# Designing a nanobody against a Natrinema dehydrogenase

The target is a dehydrogenase from Natrinema, or possibly one domain of it: MTIIARFEVIPVHDGSLSEDIAQAIDALDEFDISYKMTATDTVIEANDVDEVFEAIQAAHNAVEADRIITSVEVDDQGSDQHAEDRVKSVASVLGRDPEKNM

The starting binder is a nanobody (VHH): QVQLVESGGGLVQAGGSLRLSCGASGTDEGMSAMGWYRQASGKQRELVASIRINGGTNYADSVKGRFTISRDNAKNTVYLQMNSLKPEDTAVYYCKARLRQDDWMTFYWGQGTQVTVSS

Predicted complex (target, then binder):
């Protein structure tokens, strides 16, 4: 099963956040996930939802701040489906190519 | 393409030592998290030792005090020093490392190197 998630760990303090964010990302390295840091968040692709939540918890806990805001979105499909497969699935239900109606 | 290449396996008598090496080819990217796993015939693959980029290590109980994992970041290489080898250590040893590929940080596996410990 493929899980796609995104998350952001935001330490709330004055000053630079770069070291805190680096520690959060470094914490992901031991988990059985793939990840990509974007300009706004970090995207995870994994096969086990438990690994996803454990990795995000480790990232949150790696930041040393008095107040930390962590936002998480997890898309846990019941099948091994990537984003491209979702478009194909909608086309099958519609009986037409959804790209032509966009 | 990116490949992890193990070396240093072979046949050794019980009580002997071997040093396994693992390096990445097909990339200039450094390995971050690294580990050694082994799979004996008819058994599941198991973690032997792991090392993080900051140097933190973990060991399976069965190898503590006998095996040492280390890394050389300048050579982009991880090592497993195996001392006081026992016949129970006979297995295929696999390197696992995280590398950047197309902006993704993903684990890769090596093809394995056989270690055989004779009594």
């Amino acid at each position: 099963m493929t899980i796609i998630a995104r998350f952001e760990v935001i330490p709330v303090h004055d000053g630079s956040l770069s070291e805190d964010i680096a520690q959060a990302i470094d914490a992901l390295d031991e988990f059985d996930i793939s990840y990509k840091m974007t300009a706004t968040d970090t995207v995870i692709e994994a096969n086990d939802v438990d690994e996803v939540f454990e990795a995000i918890q480790a990232a949150h806990n790696a930041v040393e701040a008095d107040r930390i805001i962590t936002s998480v979105e997890v898309d846990d499909q019941g099948s091994d489906q990537h984003a491209e497969d979702r478009v194909k699935s909608v086309a099958s239900v519609l009986g037409r190519d959804p790209e032509k109606n966009m | 393409q990116v490949q992890l290449v193990e070396s240093g396996g072979g046949l050794v008598q019980a009580g002997g030592s071997l040093r396994l090496s693992c390096g990445a080819s097909g990339t200039d990217e450094g390995m971050s998290a690294m580990g050694w796993y082994r799979q004996a015939s008819g058994k599941q693959r198991e973690l032997v030792a792991s090392i993080r980029i900051n140097g933190g290590t973990n060991y399976a109980d069965s190898v503590k005090g006998r095996f040492t994992i280390s890394r050389d970041n300048a050579k982009n290489t991880v090592y497993l020093q195996m001392n006081s080898l026992k016949p129970e250590d006979t297995a295929v040893y696999y390197c696992k490392a995280r590398l950047r590929q197309d902006d993704w940080m993903t684990f890769y596996w090596g093809q394995g190197t056989q270690v055989t410990v004779s009594s």

The target site spans helical Asp26, Asp29 and Glu30, a loop of Phe31, Asp32 and Ile33, and strand residues Ser34, Tyr35, Lys36, Val43 and Glu45. Numbering is sequential along each chain, and mutations always belong to the binder. All structures and binding outcomes here are computed, not measured.

## 1. A33Y/G56R/M105I

Problem: The starting nanobody is our working design. Its Ala33 (CDR1) touches target Asp29, Gly56 (CDR2) has no steady partner, and Met105 (CDR3) packs against target Tyr35, sharing a backbone hydrogen bond. Does A33Y/G56R/M105I reduce the binder's hold?

Solution: Yes, the predicted hold is reduced. No reliable pose emerges to show which mutation is responsible.

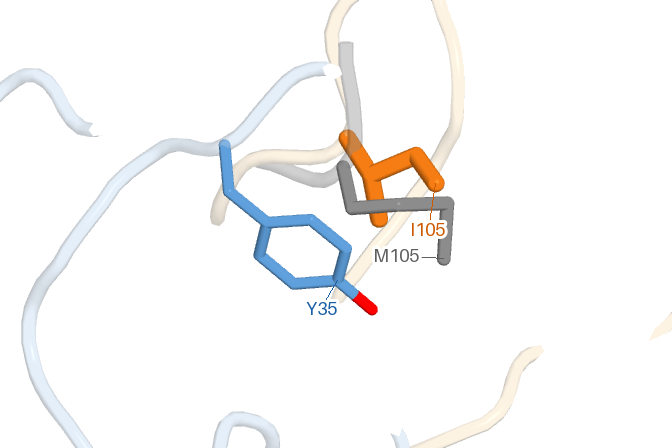
M105I beside target Tyr35, with the old side chain gray, the new one orange and the target blue. Each close-up shows one of several predicted models, with close polar atoms joined by dashes; the discussion ignores those that don't recur across predictions.

## 2. A33Y/M105I

Problem: Does A33Y/M105I, changing only those neighbors of target Asp29 and Tyr35, make the nanobody bind better?

Solution: No, it is predicted to bind worse, and its placement is uncertain. The loss therefore does not require G56R.

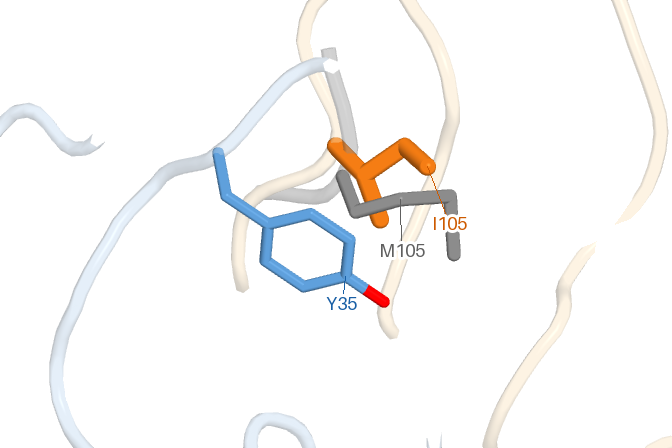
M105I with target Tyr35.

## 3. A33Y

Problem: Is A33Y alone, replacing the methyl group against target Asp29, expected to enhance or reduce affinity?

Solution: It is expected to do neither, so the working design stays. Tyrosine reaches target Asp29 and Glu30, while binder Thr106 loses its hydrogen bond to target Ser34. This implicates M105I in the previous loss, at least alongside A33Y.

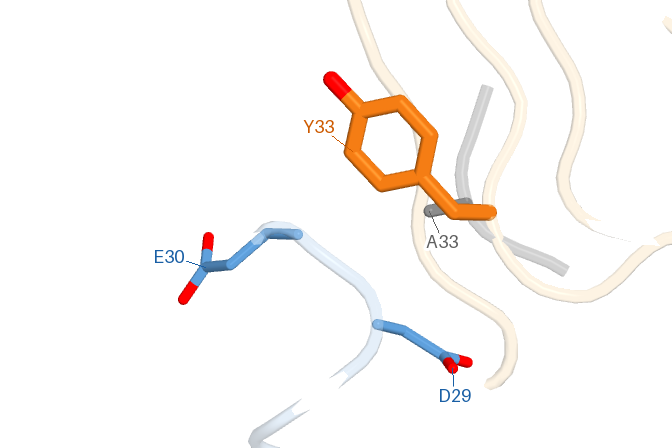
A33Y with target Asp29 and Glu30.

## 4. A33G/I53K/F107T

Problem: Binder Ala33 meets target Asp29, Ile53 (CDR2) grazes target Asp26, and Phe107 (CDR3) rests on target Asp32. Determine whether binding rises after A33G/I53K/F107T.

Solution: No, predicted binding falls. Smaller side chains at 33 and 107 may sacrifice packing, but there is no dependable pose to confirm it.

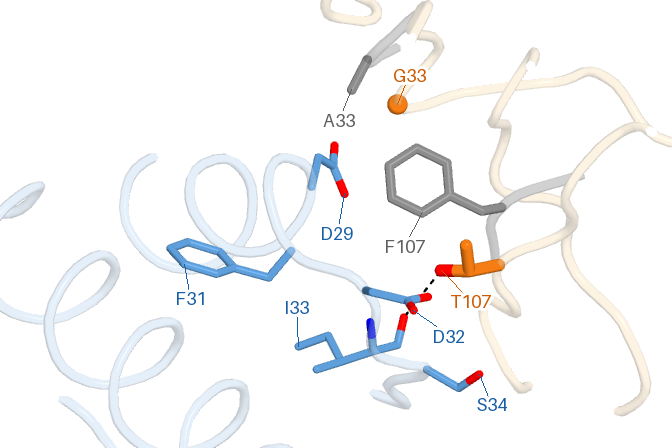
F107T and A33G with target Asp29 and Phe31 through Ser34.

## 5. D103E/W104F/T106K

Problem: In CDR3, Asp103 touches target Lys36, Thr106 hydrogen-bonds to target Ser34, and Trp104 covers target Ser34, Tyr35, Lys36, Val43 and Glu45. Does D103E/W104F/T106K affect binding at all?

Solution: Yes, it weakens predicted binding and leaves the pose unresolved. Phenylalanine may cover the strands less fully than tryptophan, though its effect is not isolated.

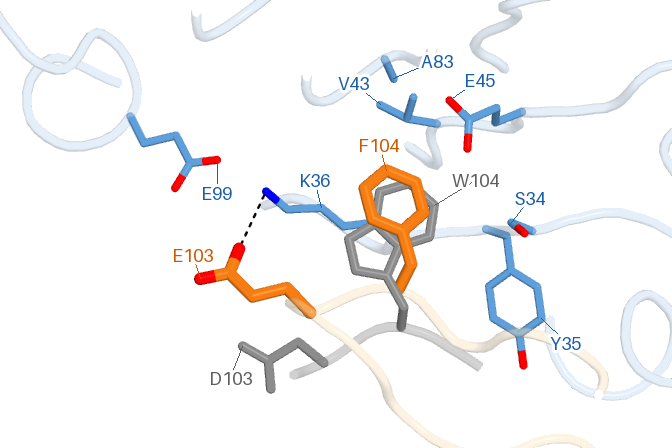
W104F and D103E with target residues including Ser34, Tyr35, Lys36, Val43 and Glu45.

## 6. A33Y/R98S/D103E

Problem: Arg98 (CDR3) forms a salt bridge with target Asp29, packs against it and Tyr35, and hydrogen-bonds to the target backbone at Asp29, Phe31 and Ile33. Binder Ala33 and Asp103 touch target Asp29 and Lys36, respectively. Would A33Y/R98S/D103E be a stronger or weaker candidate?

Solution: Stronger, the prediction suggests, and it becomes the working design. Ser98 merely touches target Asp29, Tyr33 meets target Asp29 and Glu30, and the longer Glu103 gains a salt bridge with target Lys36. Binder Arg52 and Lys96 now hydrogen-bond to the target backbone at Asp26 and Glu30, although Thr106 loses its bond to target Ser34. Removing the bulky arginine may let these neighbors settle closer, but the mutations share the credit.

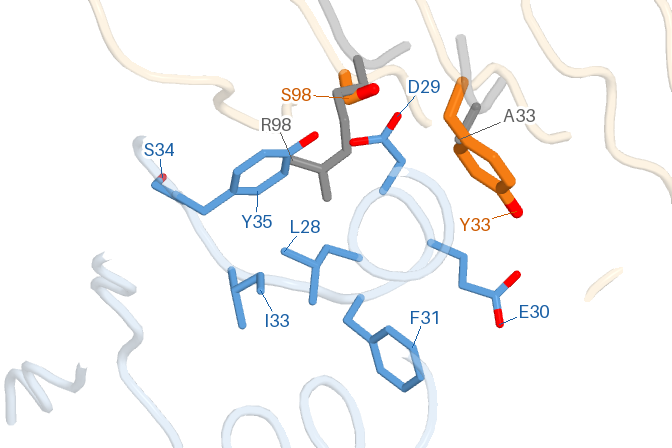
R98S and A33Y with target residues including Asp29, Glu30, Phe31 and Ile33.

## 7. T106N

Problem: Binder Thr106 now only brushes target Ser34. Does T106N loosen the hold?

Solution: No, the modelled hold becomes firmer, and the mutation is kept. Asn106 restores a hydrogen bond to target Ser34, probably because its amide reaches farther than threonine's hydroxyl.

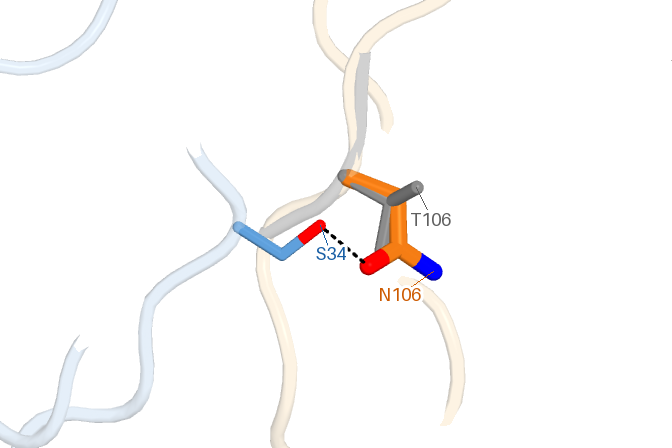
T106N with target Ser34.

## 8. G56R

Problem: Binder Gly56 makes no lasting target contact. Does G56R improve binding?

Solution: No, predicted binding is far worse, with no credible pose. Contacts do not explain this; CDR2 may need glycine's small size or backbone freedom.

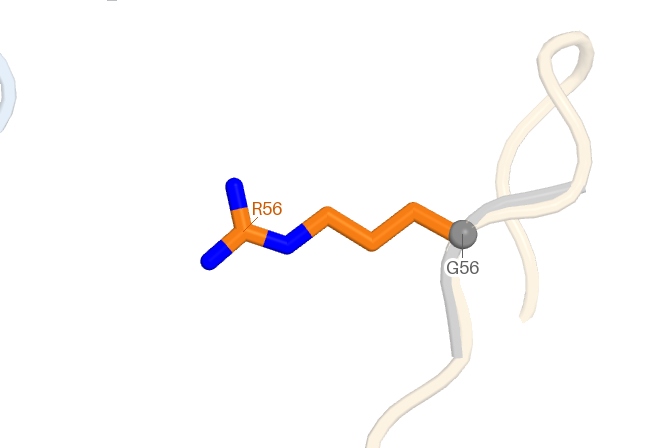
G56R laid onto the earlier design's pose, with no target residue close enough to draw.

## 9. S32R/K96S

Problem: Ser32 (CDR1) hydrogen-bonds to target Asp29. Lys96 (CDR3) bonds to the target backbone at Glu30 and Phe31 and forms a salt bridge with target Asp32. Is S32R/K96S expected to enhance or reduce affinity?

Solution: It is expected to reduce it greatly, and the placement is unclear. Serine plausibly lacks the charge and reach that lysine offers this acidic patch, though the new arginine could also interfere.

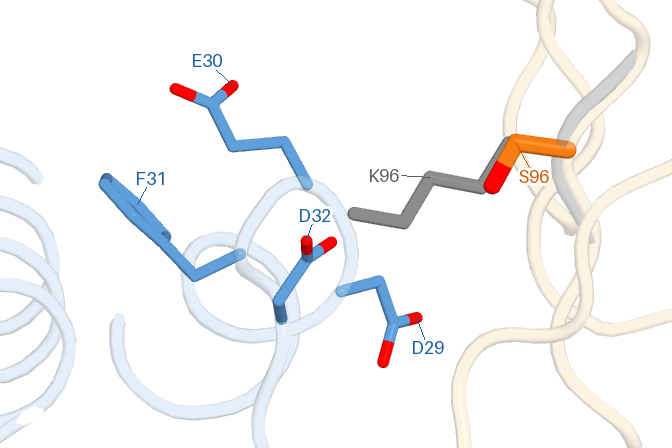
K96S laid onto the earlier design's pose, with target Asp29 through Asp32.

## 10. Y33A/E103D/F107L

Problem: Binder Tyr33 lies against target Asp29 and Glu30, Glu103 pairs with target Lys36, and Phe107 covers target Asp32 and Ile33. Determine whether binding rises after Y33A/E103D/F107L.

Solution: No, computed binding falls steeply, without a settled pose. All three side chains shrink, so lost reach is a possible cause.

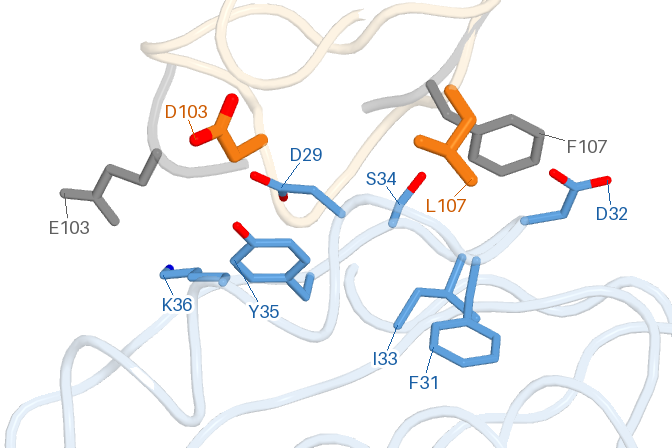
F107L and E103D laid onto the earlier design's pose, with target Asp29 and Phe31 through Lys36.

## 11. R52G/E103S

Problem: Arg52 (CDR2) forms salt bridges with target Asp26 and Glu30 and bonds to the former's backbone. Binder Glu103 pairs with target Lys36. Does R52G/E103S do anything to binding?

Solution: Yes, it sharply weakens predicted binding. No trustworthy pose remains, perhaps because charge pairing disappears at both helix and strand.

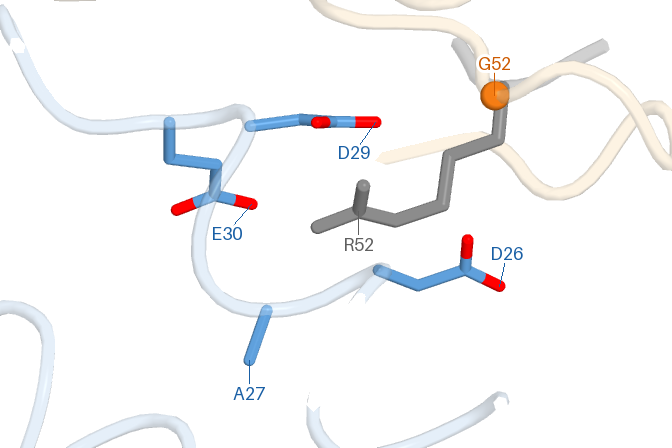
R52G with target Asp26, Ala27, Asp29 and Glu30.

## 12. S98G/N106H/F107L

Problem: Binder Ser98 grazes target Asp29, Asn106 bonds to target Ser34, and Phe107 rests on target Asp32 and Ile33. Would S98G/N106H/F107L be a stronger or weaker candidate?

Solution: Far weaker, by prediction, and its geometry is uncertain. Replacing the helpful asparagine may contribute, but the other mutations cannot be excluded.

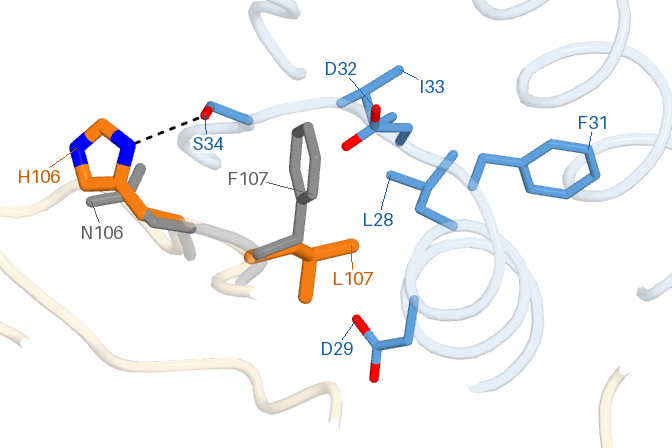
F107L and N106H with target residues including Asp32, Ile33 and Ser34.

## 13. Q101E/M105I/F107P

Problem: In CDR3, Gln101 has no steady partner, Met105 pairs backbones with target Tyr35, and Phe107 touches target Asp32 and Ile33. Does Q101E/M105I/F107P reduce the hold?

Solution: No, the predicted hold becomes much firmer, making this the working design. Glu101 has no steady partner either, Ile105 keeps the bond and packing with target Tyr35, and Pro107 sits against target Ile33 and Ser34.

Binder framework residues join in: Tyr37 bonds to the backbone of target Glu30, and Leu47 packs against that residue. Binder Arg52 switches a salt bridge from target Glu30 to Asp29, while Ser32 loses its bond to target Asp29 and Tyr33 leaves target Glu30.

Proline and branched isoleucine restrict backbone motion and may shape CDR3 for a better fit. M105I also appears in earlier losing designs, so its effect may depend on its neighbors.

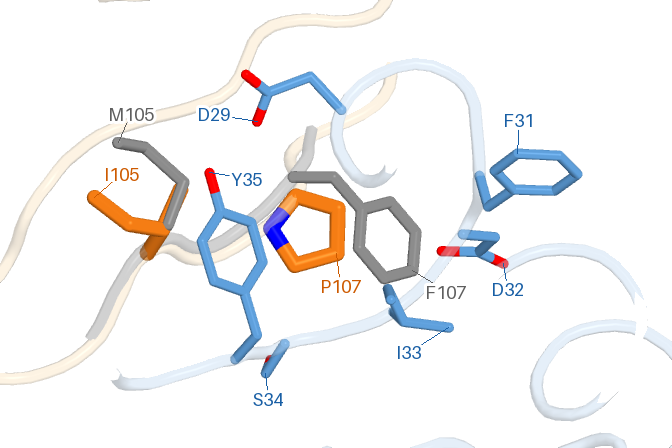
M105I and F107P with target Asp29 and Phe31 through Tyr35.

## 14. Y33L/N106T/P107F

Problem: Binder Tyr33 touches target Asp29, Asn106 bonds to target Ser34, and Pro107 meets target Ile33 and Ser34. Is Y33L/N106T/P107F expected to enhance or reduce affinity?

Solution: A large reduction is expected. Leu33 touches target Asp29 and Glu30, Thr106 scarcely reaches target Ser34, and Phe107 returns to target Asp32 and Ile33. The framework contacts with target Glu30 vanish, as does binder Lys96's bond to the backbone of target Asp29. Binder Arg52 and Lys96 regain earlier salt bridges, apparently too little compensation for the altered fit.

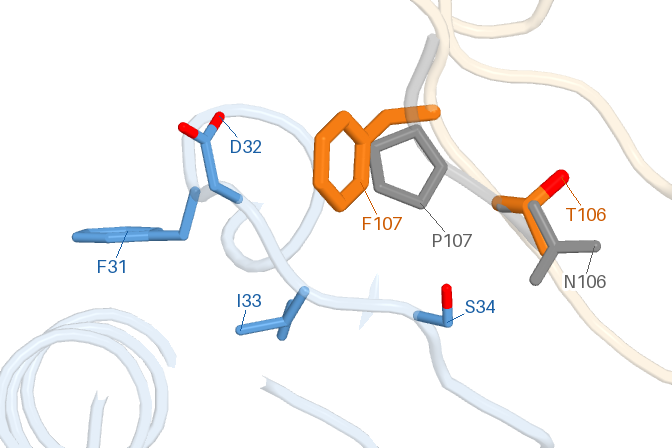
P107F and N106T with target Phe31 through Ser34.

## 15. R52E/S98R/I105L

Problem: Binder Arg52 engages target Asp26 and Asp29, Ser98 now hydrogen-bonds to target Asp29, and Ile105 pairs with target Tyr35. Determine whether binding rises after R52E/S98R/I105L.

Solution: No, predicted binding falls a long way. Glutamate at 52 could be repelled by the acidic helix, although no firm pose supports that inference.

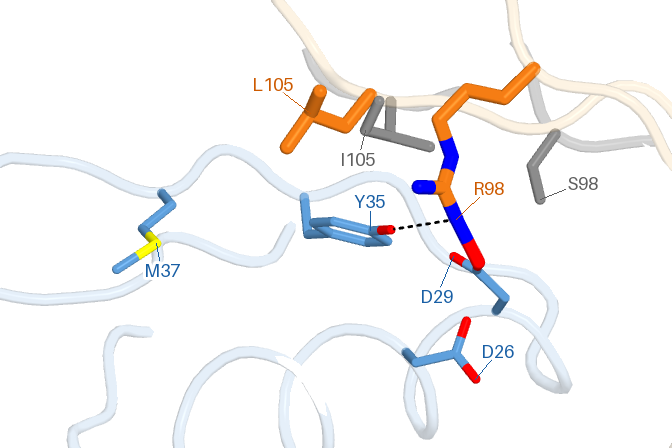
I105L and S98R with target Asp26, Asp29, Tyr35 and Met37.

## 16. E103Y/I105L/N106S

Problem: Binder Glu103, Ile105 and Asn106 line up with target Lys36, Tyr35 and Ser34. Does E103Y/I105L/N106S change binding at all?

Solution: Yes, modelled binding weakens greatly, and the arrangement is unresolved. Tyrosine cannot replace the salt bridge and serine has less reach, either of which may loosen the strand contact.

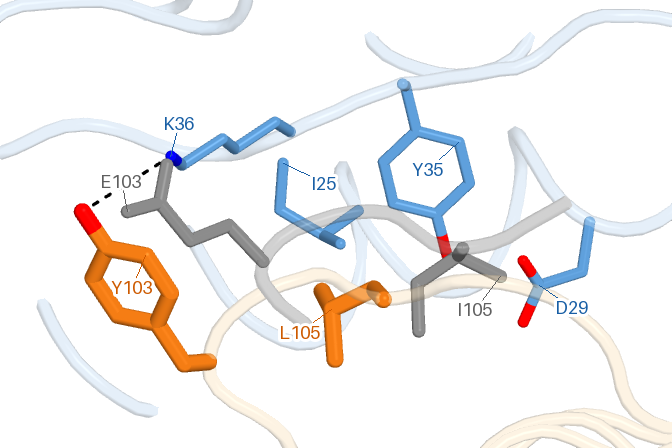
I105L and E103Y with target Ile25, Asp29, Tyr35 and Lys36.

## 17. Y33N/E103D/P107W

Problem: Binder Tyr33 meets target Asp29, Glu103 pairs with target Lys36, and Pro107 lies against target Ile33 and Ser34. Would Y33N/E103D/P107W be a stronger or weaker candidate?

Solution: Much weaker, the prediction suggests, with no convincing pose. Tryptophan may disturb the loop's shape, and aspartate may fall short of the target's lysine.

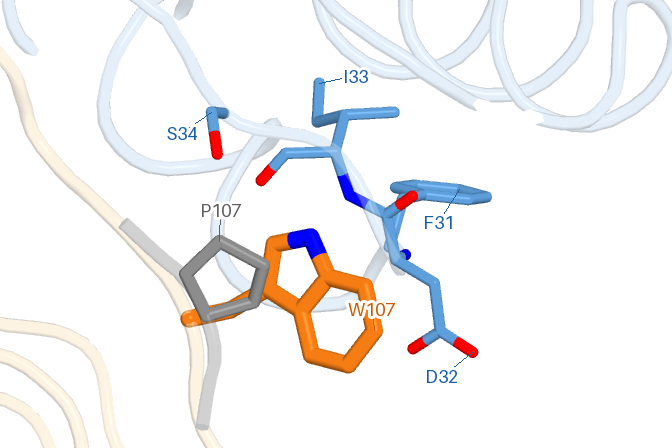
P107W with target Phe31 through Ser34.

## 18. M31P/N58K

Problem: Neither Met31 (CDR1) nor Asn58 (CDR2) steadily contacts the target. Does M31P/N58K make the nanobody bind better?

Solution: Yes, predicted binding goes up, and both mutations enter the working design. Lys58 forms a salt bridge with target Glu30, Pro31 has no steady contact, and binder Trp104 loses a contact with target Ala83. The new charge pair is a likely contributor, though proline could also stiffen CDR1.

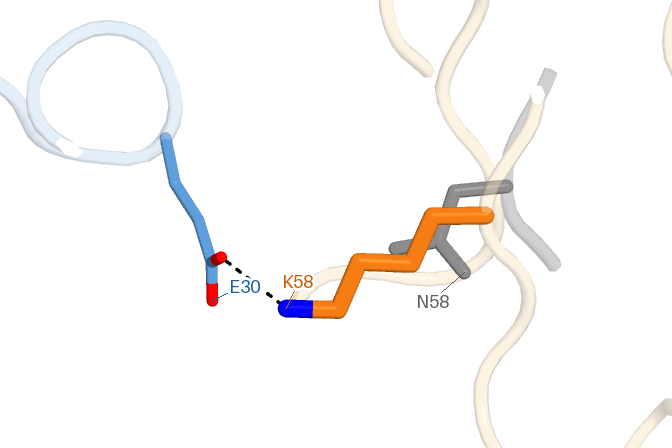
N58K with target Glu30.

## 19. Y33W/N106S/P107V

Problem: Binder Tyr33 still touches target Asp29, Asn106 bonds to target Ser34, and Pro107 meets target Ile33 and Ser34. Does Y33W/N106S/P107V reduce the hold?

Solution: Yes, the predicted hold is greatly reduced. Trp33 reaches target Asp29 and Glu30, but Ser106 only grazes target Ser34 and Val107 touches just target Ile33. Binder Leu47 leaves target Glu30, and Arg52 loses its salt bridge with target Asp26. As in design 14, replacing the asparagine and proline may unsettle the wider interface.

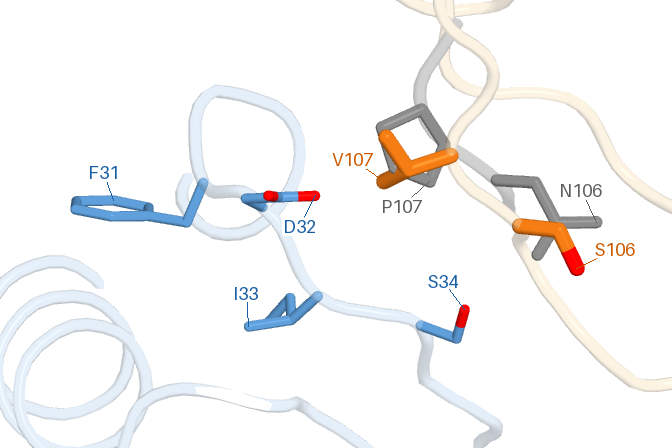
P107V and N106S with target Phe31 through Ser34.

## What the target wants

Design 18 is the best overall, predicted to bind far better than the start. It carries M31P/A33Y/N58K/R98S/Q101E/D103E/M105I/T106N/F107P.

Its sequence is: QVQLVESGGGLVQAGGSLRLSCGASGTDEGPSYMGWYRQASGKQRELVASIRINGGTKYADSVKGRFTISRDNAKNTVYLQMNSLKPEDTAVYYCKASLREDEWINPYWGQGTQVTVSS

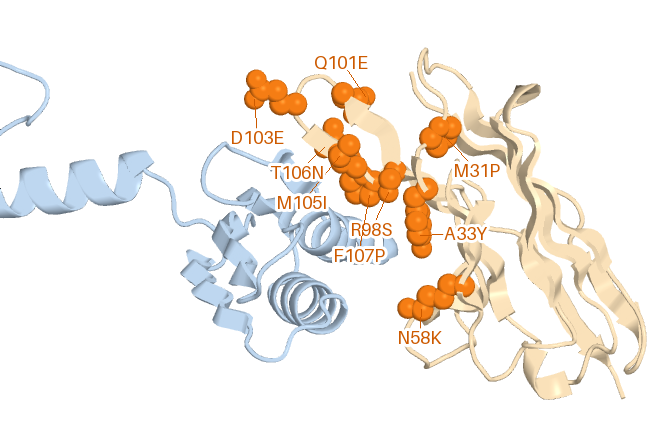
The final complex, with the target pale blue, the binder pale orange and side chains that differ from the start as orange spheres.

Along the target's strand, the predictions favor a closely fitted CDR3: long, acidic Glu103 for target Lys36, broad Trp104 across the strands, Ile105 pairing backbones with target Tyr35, Asn106's amide for target Ser34, and compact Pro107 against target Ile33. Of these, only asparagine's benefit is shown by a single mutation.

At the acidic helix, they favor long, positive side chains in binder Arg52, Lys58 and Lys96, with small, polar Ser98 and aromatic Tyr33 beside target Asp29. The framework completes the interface, with Tyr37 and Leu47 at target Glu30 and Trp109 bonding to target Asp32.

The predictions disfavor arginine in place of binder Gly56. Less certainly, since the mutations come in groups, they disfavor removing the binder's charges at 52, 96 or 103, shrinking Trp104, and replacing Asn106 or Pro107.